The starting design was a 67-residue minibinder that laid three helices against its target, a GrpB family protein from Acidiphilium. All structures and binding effects described here were computed, not measured.

Target sequence: MDHVEMAEYDPAWPGMFETEARLLKRVLPPGFIVRMEHIGSTAVPGIAAKPVIDILAGVRDVEEARTIASPLLAPNGYTIWTGNPFTDRIMFIKGLPPAAVRRTHHLHMALLDGAMWDTLVFRDLLRADAAERVAYETLKRDLAIRFRDDRNGYTAAKSEHIQAAMQRARINVSR

Starting binder sequence: RRRRRRYDALFERAIRRLLGRDAEAGSDEDWLAFLDAFPRLAAERRRHLDDDDAREFEVFIAIALYF

Structure prediction before any mutation:
Amino acid sequence: MDHVEMAEYDPAWPGMFETEARLLKRVLPPGFIVRMEHIGSTAVPGIAAKPVIDILAGVRDVEEARTIASPLLAPNGYTIWTGNPFTDRIMFIKGLPPAAVRRTHHLHMALLDGAMWDTLVFRDLLRADAAERVAYETLKRDLAIRFRDDRNGYTAAKSEHIQAAMQRARINVSR
Amino acid sequence: RRRRRRYDALFERAIRRLLGRDAEAGSDEDWLAFLDAFPRLAAERRRHLDDDDAREFEVFIAIALYF
Repeated sequence: MDHVEMAEYDPAWPGMFETEARLLKRVLPPGFIVRMEHIGSTAVPGIAAKPVIDILAGVRDVEEARTIASPLLAPNGYTIWTGNPFTDRIMFIKGLPPAAVRRTHHLHMALLDGAMWDTLVFRDLLRADAAERVAYETLKRDLAIRFRDDRNGYTAAKSEHIQAAMQRARINVSR
Repeated sequence: RRRRRRYDALFERAIRRLLGRDAEAGSDEDWLAFLDAFPRLAAERRRHLDDDDAREFEVFIAIALYF
């Protein structure tokens, strides 16, 4: 039952992002989120992904965001990640029991000059370059087979591939 | 290169140590347990990085977790 499960790309995922984006704008004070992006695997059409919608939201001050957003998001099924070691962002997780049966959204609230925005480079690479999409999906499938009983090894091997792909993307942009 | 190799090896060992044994795949409970161990991984790694390297480390970990 509780296995690491990739799902085939679901064309509903962009709509789920948009629906949640509208919820966040309704629930949070006007102008609280200054930028919002769909990130993560579900933001790349055509690739398999765990069906969890990752939202990157720009905020001006993380501690203020924690204080203001937590009580407003909790009634909407969000729980803050308390183990966060990063100072430029916080994350809320939507759908953890008892609010739902499993997580459905990760909401990353990040400073506009924070590191999370660099993940758009990878998203945009995969969106634009079919060979990179195929390479990444092939890697994930191969790693899932090899590390099916070792989830931590799976994440580490993905990181090596991602690091190389990010270097290629940055080089191409600079040219 | 030596920095990249050391980084990867430290990350892998820390993940295996903190989660210990057979991780139950896919459950939110297992994922949260891994995520809650993450601060120790990040703190150990960041102690030896300048700000640019720390930023790069954070970016690729975020990609690995969410892509």

The binder's first helix rested near target residues D150, N152 and A156, and its second brought D28 and W31 against the target's R103. The third helix and the chain's end combined a salt bridge from R55 with packing by V59, I63, Y66 and F67.

Trial 1 made the binder swaps F11Y, R55P and A62V, and the variant was predicted to bind far worse. It could not be placed reliably, leaving only the old contacts as evidence. R55 had formed a salt bridge with target D118 and hydrogen bonds to the backbone of D113 and G114. Proline can supply neither and may also have distorted the third helix.

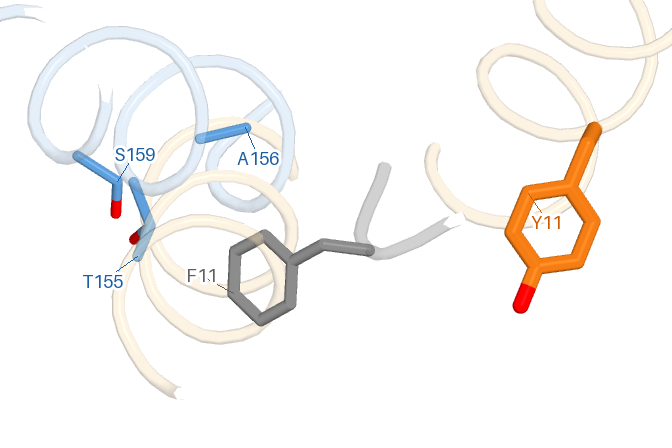
F11Y near target T155, A156 and S159, with the variant laid onto the earlier pose, the old side chain gray, the new one orange and target residues blue. Only one of the repeated predictions is pictured each time, with dashes for its possible hydrogen bonds; the text follows the consensus of the predictions, so the two can differ.

With L32K, F38R and F67P in trial 2, predicted affinity decreased sharply, and no dependable complex emerged. L32 had leaned on target L96, while the terminal F67 had nestled among target G40, F122, R123 and Y136. Losing either hydrophobic group could have mattered; F38 had no stable partner.

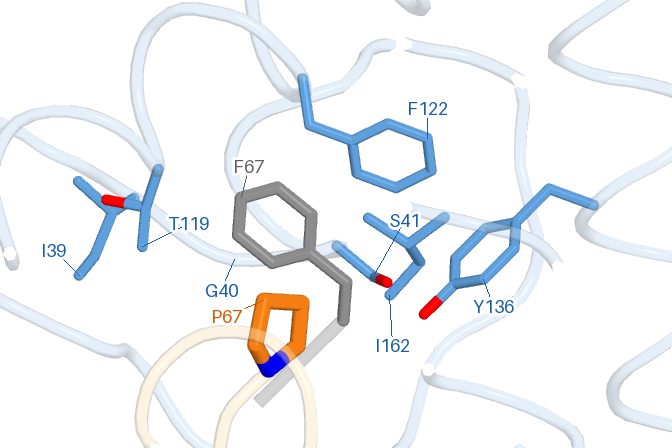
F67P beside target G40, S41, F122 and Y136.

Trial 3 combined L19N, E24R and D28W and left predicted binding about the same. N19 hydrogen-bonded to target D150 and N152, and R24 found no lasting partner. W28 lay against target L96 and P97 but gave up the aspartate's bonds to R103. Gains and losses may have cancelled, and the starting sequence remained the working design.

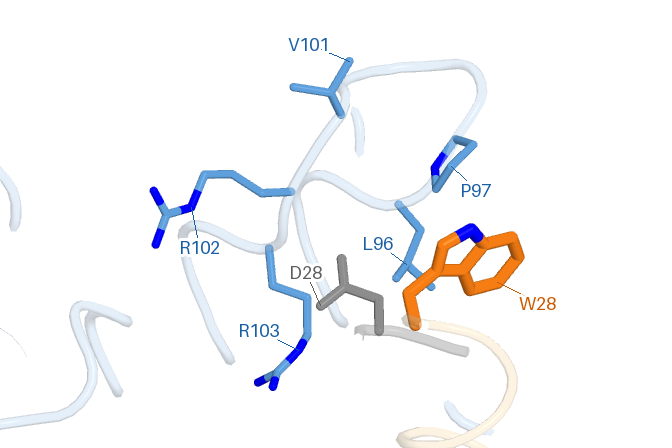
D28W beside target L96, P97, R102 and R103.

The swaps of trial 4, L19Y, I63Y and F67L, were predicted to weaken binding greatly. The variant's position was uncertain. I63 had fitted among target T119, F122, I162 and M166, a largely nonpolar site where tyrosine may have been too bulky, and leucine may have filled the neighboring F67 site poorly.

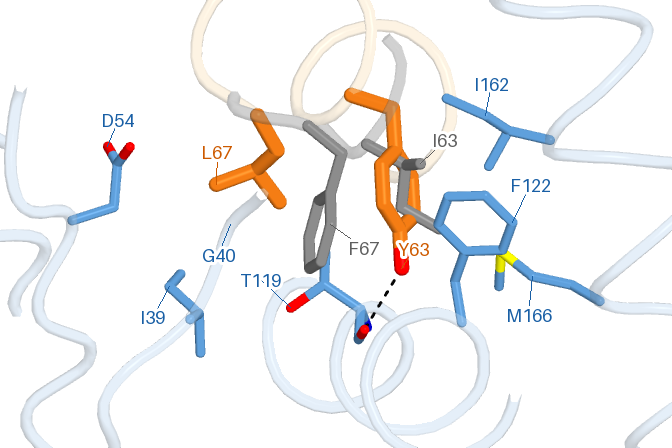
F67L and I63Y near target T119, F122, I162 and M166.

Trial 5 paired A62R with F67M, and predicted affinity again decreased steeply, with no trustworthy pose. A62 had only grazed target M116 and T119, where a long, charged side chain might fit badly. Methionine kept position 67 hydrophobic but lacked the flat ring.

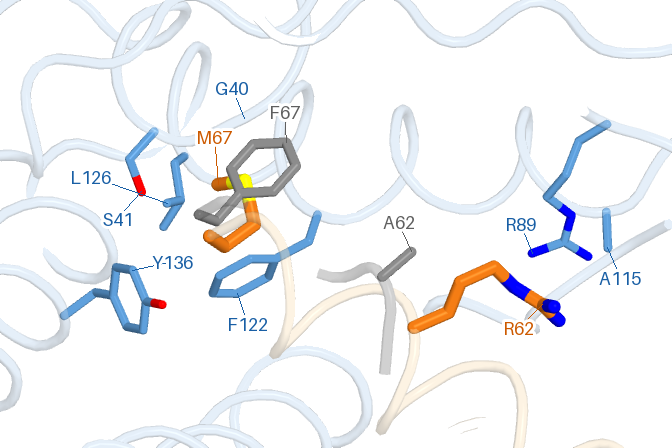
F67M and A62R near target R89, A115, F122 and Y136.

In trial 6, the variant carrying G26Y, D28Y and D30Y was predicted to bind worse. The binder shifted, and none of the tyrosines held a steady contact. D28's bonds to target R103 disappeared, and binder W31 left target I93 and H106, suggesting that the added bulk had dislodged the start of the second helix.

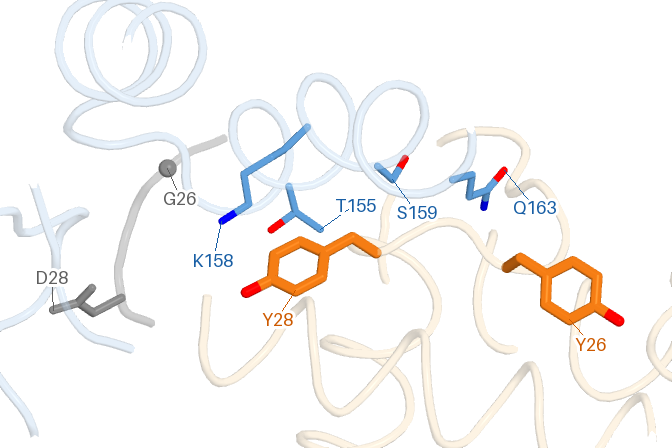
G26Y and D28Y with target T155, K158, S159 and Q163, the old binder laid onto the new pose.

A25V, F38L and A62P, in trial 7, were predicted to weaken binding. The bound arrangement was unresolved. A25 had sat against target H3 and V4, where valine might crowd, and proline at 62 could have disrupted the helix carrying I63 and Y66.

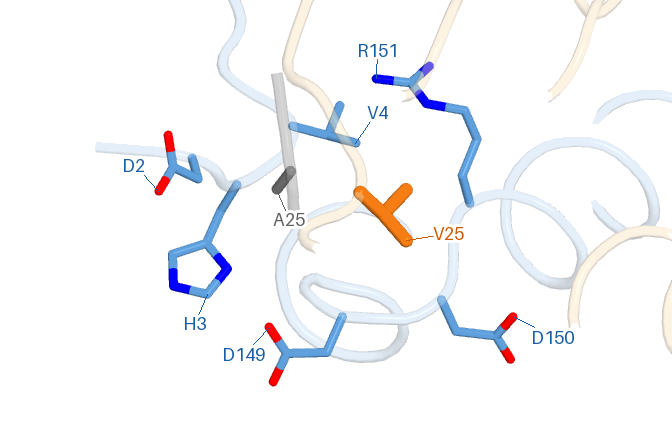
A25V near target D2, H3, V4 and R151.

Trial 8 introduced R4K, P39Q and R55F, and the result was predicted to bind far worse. It settled into no convincing pose. R4 had been peripheral, whereas P39 had touched target P85. Phenylalanine at 55 could not replace arginine's charge pairing with target D118, a plausible part of the loss.

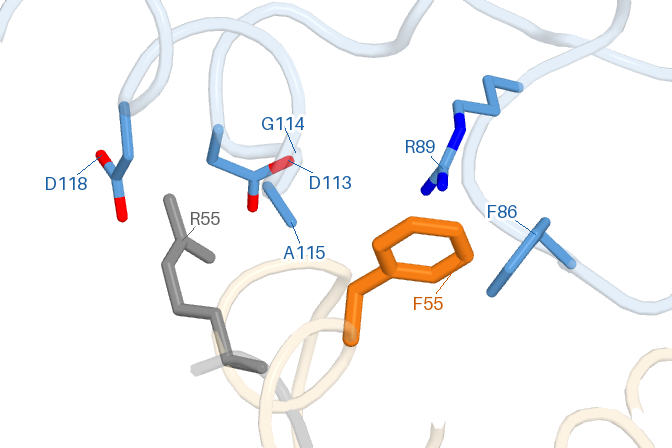
R55F near target D113, G114, A115 and D118, the variant laid onto the earlier pose.

After R55V and Y66L in trial 9, predicted affinity decreased, and the new contacts could not be established. Besides removing the same arginine, the swaps took away a ring that had lain against target D54, M91, H106 and H108. Either loss could have been responsible.

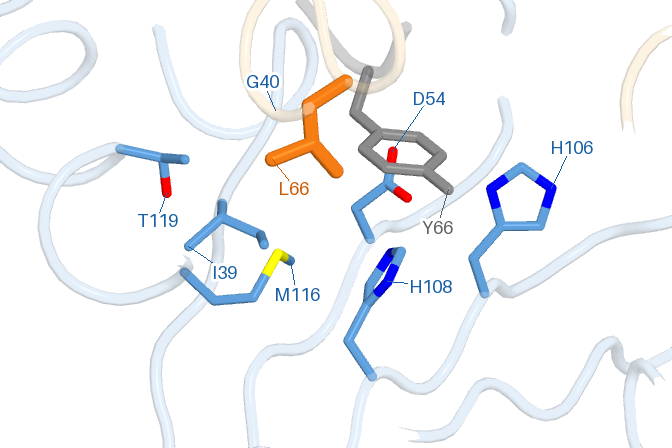
Y66L beside target D54, H106 and H108.

Trial 10, with R16Q, E24T and L35E, made little difference to predicted binding. Q16 lost the salt bridge to target D150, while E35 traded packing against target W81 for a salt bridge to R103, perhaps in compensation. T24 stayed at the margin. None of the swaps so far was retained.

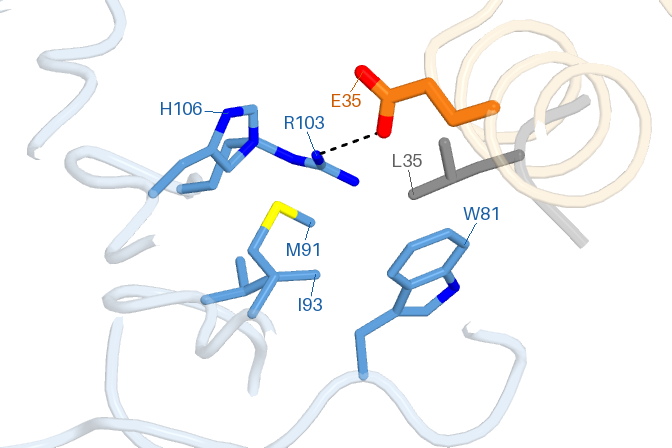
L35E near target W81, I93 and R103.

Trial 11 brought R16S and P39G, which together were predicted to strengthen binding greatly. The binder shifted: S16 sat against target T155 instead of bridging to D150, and G39 only brushed target P85. Binder A23 reached target F147 and F67 reached T119, although some older contacts, including that of F11 with target A156, lapsed. Smaller side chains, or the removal of a proline from the second helix, may have allowed a better fit, but the two effects were not separated. Both swaps entered the working design.

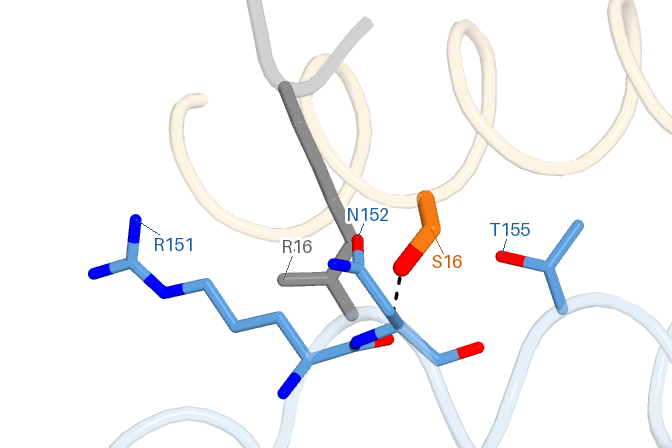
R16S near target R151, N152 and T155, the old binder laid onto the new pose.

On this background, E12Y, L32K and L35A in trial 12 decreased predicted affinity sharply. Y12 hydrogen-bonded through its backbone to target T155, but K32 left target L96, and A35 offered target W81 a smaller surface. Binder F60 and F67 also lost contact with target S159 and T119, respectively. Reduced hydrophobic packing probably outweighed any gain.

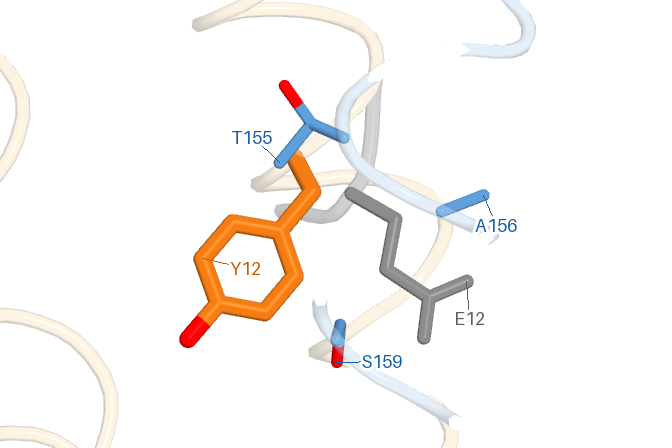
E12Y beside target T155, A156 and S159.

Trial 13 joined D28N to L32Y, giving a variant predicted to bind far worse. Y32 spanned target W81 and L96, but neutral N28 lost both the salt bridge and the backbone hydrogen bond to target R103, and the binder moved. Those bonds had been lost without net cost in trial 3, so the altered pose or the larger residue at 32 may have contributed.

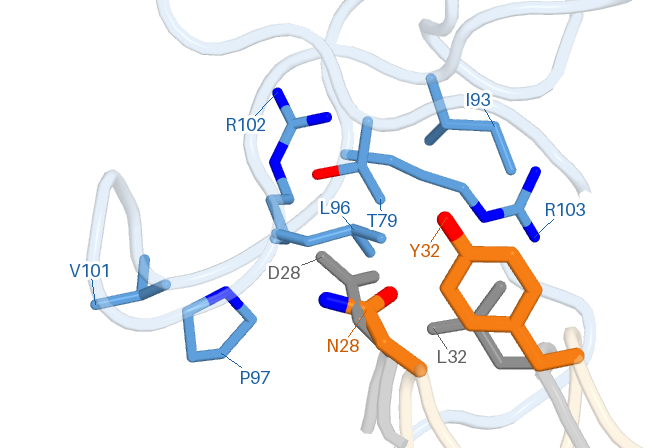
D28N and L32Y near target I93, L96, P97 and R103.

With L19M, D22L and D36T in trial 14, predicted affinity increased. M19 lay against target Y154, whereas the leucine had been touching K158, and L22 surrendered a salt bridge to target K50. T36 kept the hydrogen bond to target W81 and added contact with G83. Binder L32 moved from target L96 to W81, while F60 gained packing against target T155 and A64 against K158. Better packing plausibly repaid the lost charge pair, and all three swaps joined the working design.

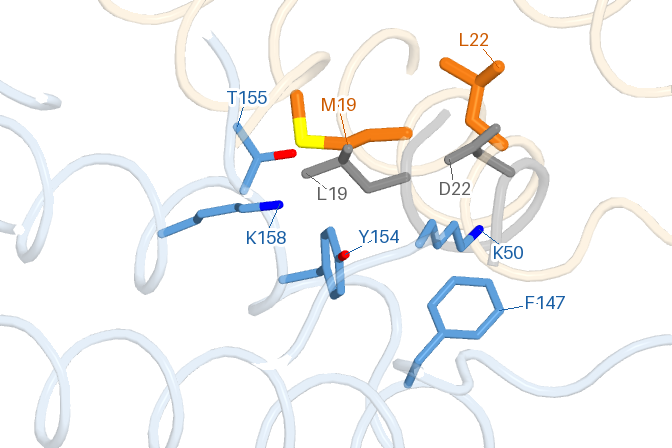
L19M and D22L near target K50, F147, Y154 and K158.

The trial 15 variant, bearing S16N, A23P and T36D, was predicted to bind worse. In the working design, S16 hydrogen-bonded to target T155 and to the backbone of R151 and T155; N16 kept a bond to T155 but lost those to the backbone. P23 lost a backbone hydrogen bond to target K50, and D36 still bonded to target W81 but no longer touched G83. Any of these losses might have counted.

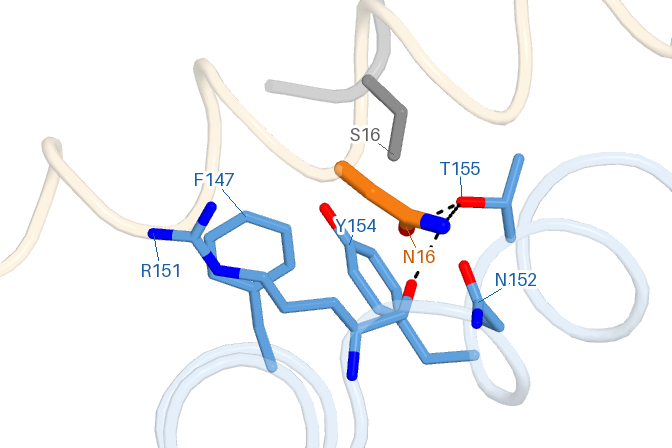
S16N near target R151, N152, Y154 and T155.

E24V and Y66F, in trial 16, were predicted to weaken binding. F66 preserved the tyrosine's packing and its backbone hydrogen bond to target S41, V24 lost only a glancing contact with target R151, and binder L32 slipped from target W81 back to L96. These small differences did not clearly explain the result.

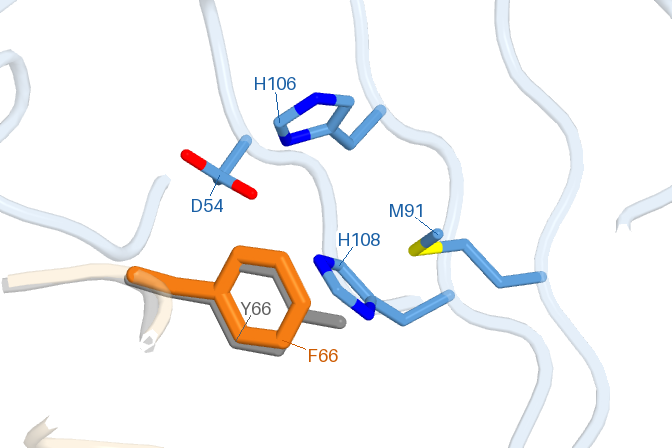
Y66F beside target D54, M91, H106 and H108.

The best design was that of trial 14, carrying R16S, L19M, D22L, D36T and P39G. It was predicted to bind far better than the start, and its interface was modelled with confidence.

Final binder sequence: RRRRRRYDALFERAISRLMGRLAEAGSDEDWLAFLTAFGRLAAERRRHLDDDDAREFEVFIAIALYF

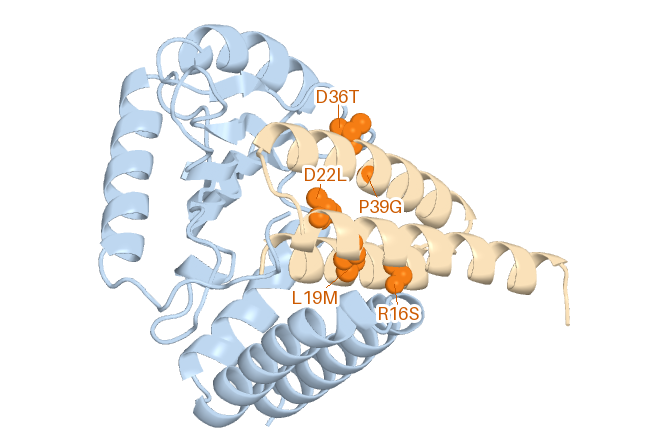
The whole final complex, with the target pale blue, the binder pale orange and the side chains that differ from the start as orange spheres.

For this target, the predictions favored a binder ending in a hydrophobic and aromatic cluster: I63 against target F122, I162 and M166, Y66 against M91, H106 and H108, and F67 against F122, R123 and Y136. Complementary charges accompanied it, with binder R55 paired to target D118 and binder D28 to target R103. Along the second helix, the best design kept aromatic W31 against target I93 and H106, and gathered nonpolar L32 and L35 and hydrogen-bonding T36 around target W81. Its gains came with a small hydroxyl side chain at 16, glycine at 39, hydrophobic residues at 19 and 22, and threonine at 36.

The predictions disfavored every variant that replaced R55, Y66 or F67, put proline in the third helix, placed lysine or tyrosine at 32, or crowded tyrosines around the start of the second helix. Because swaps always came in groups, these preferences held for combinations, and the share of each residue remained an inference.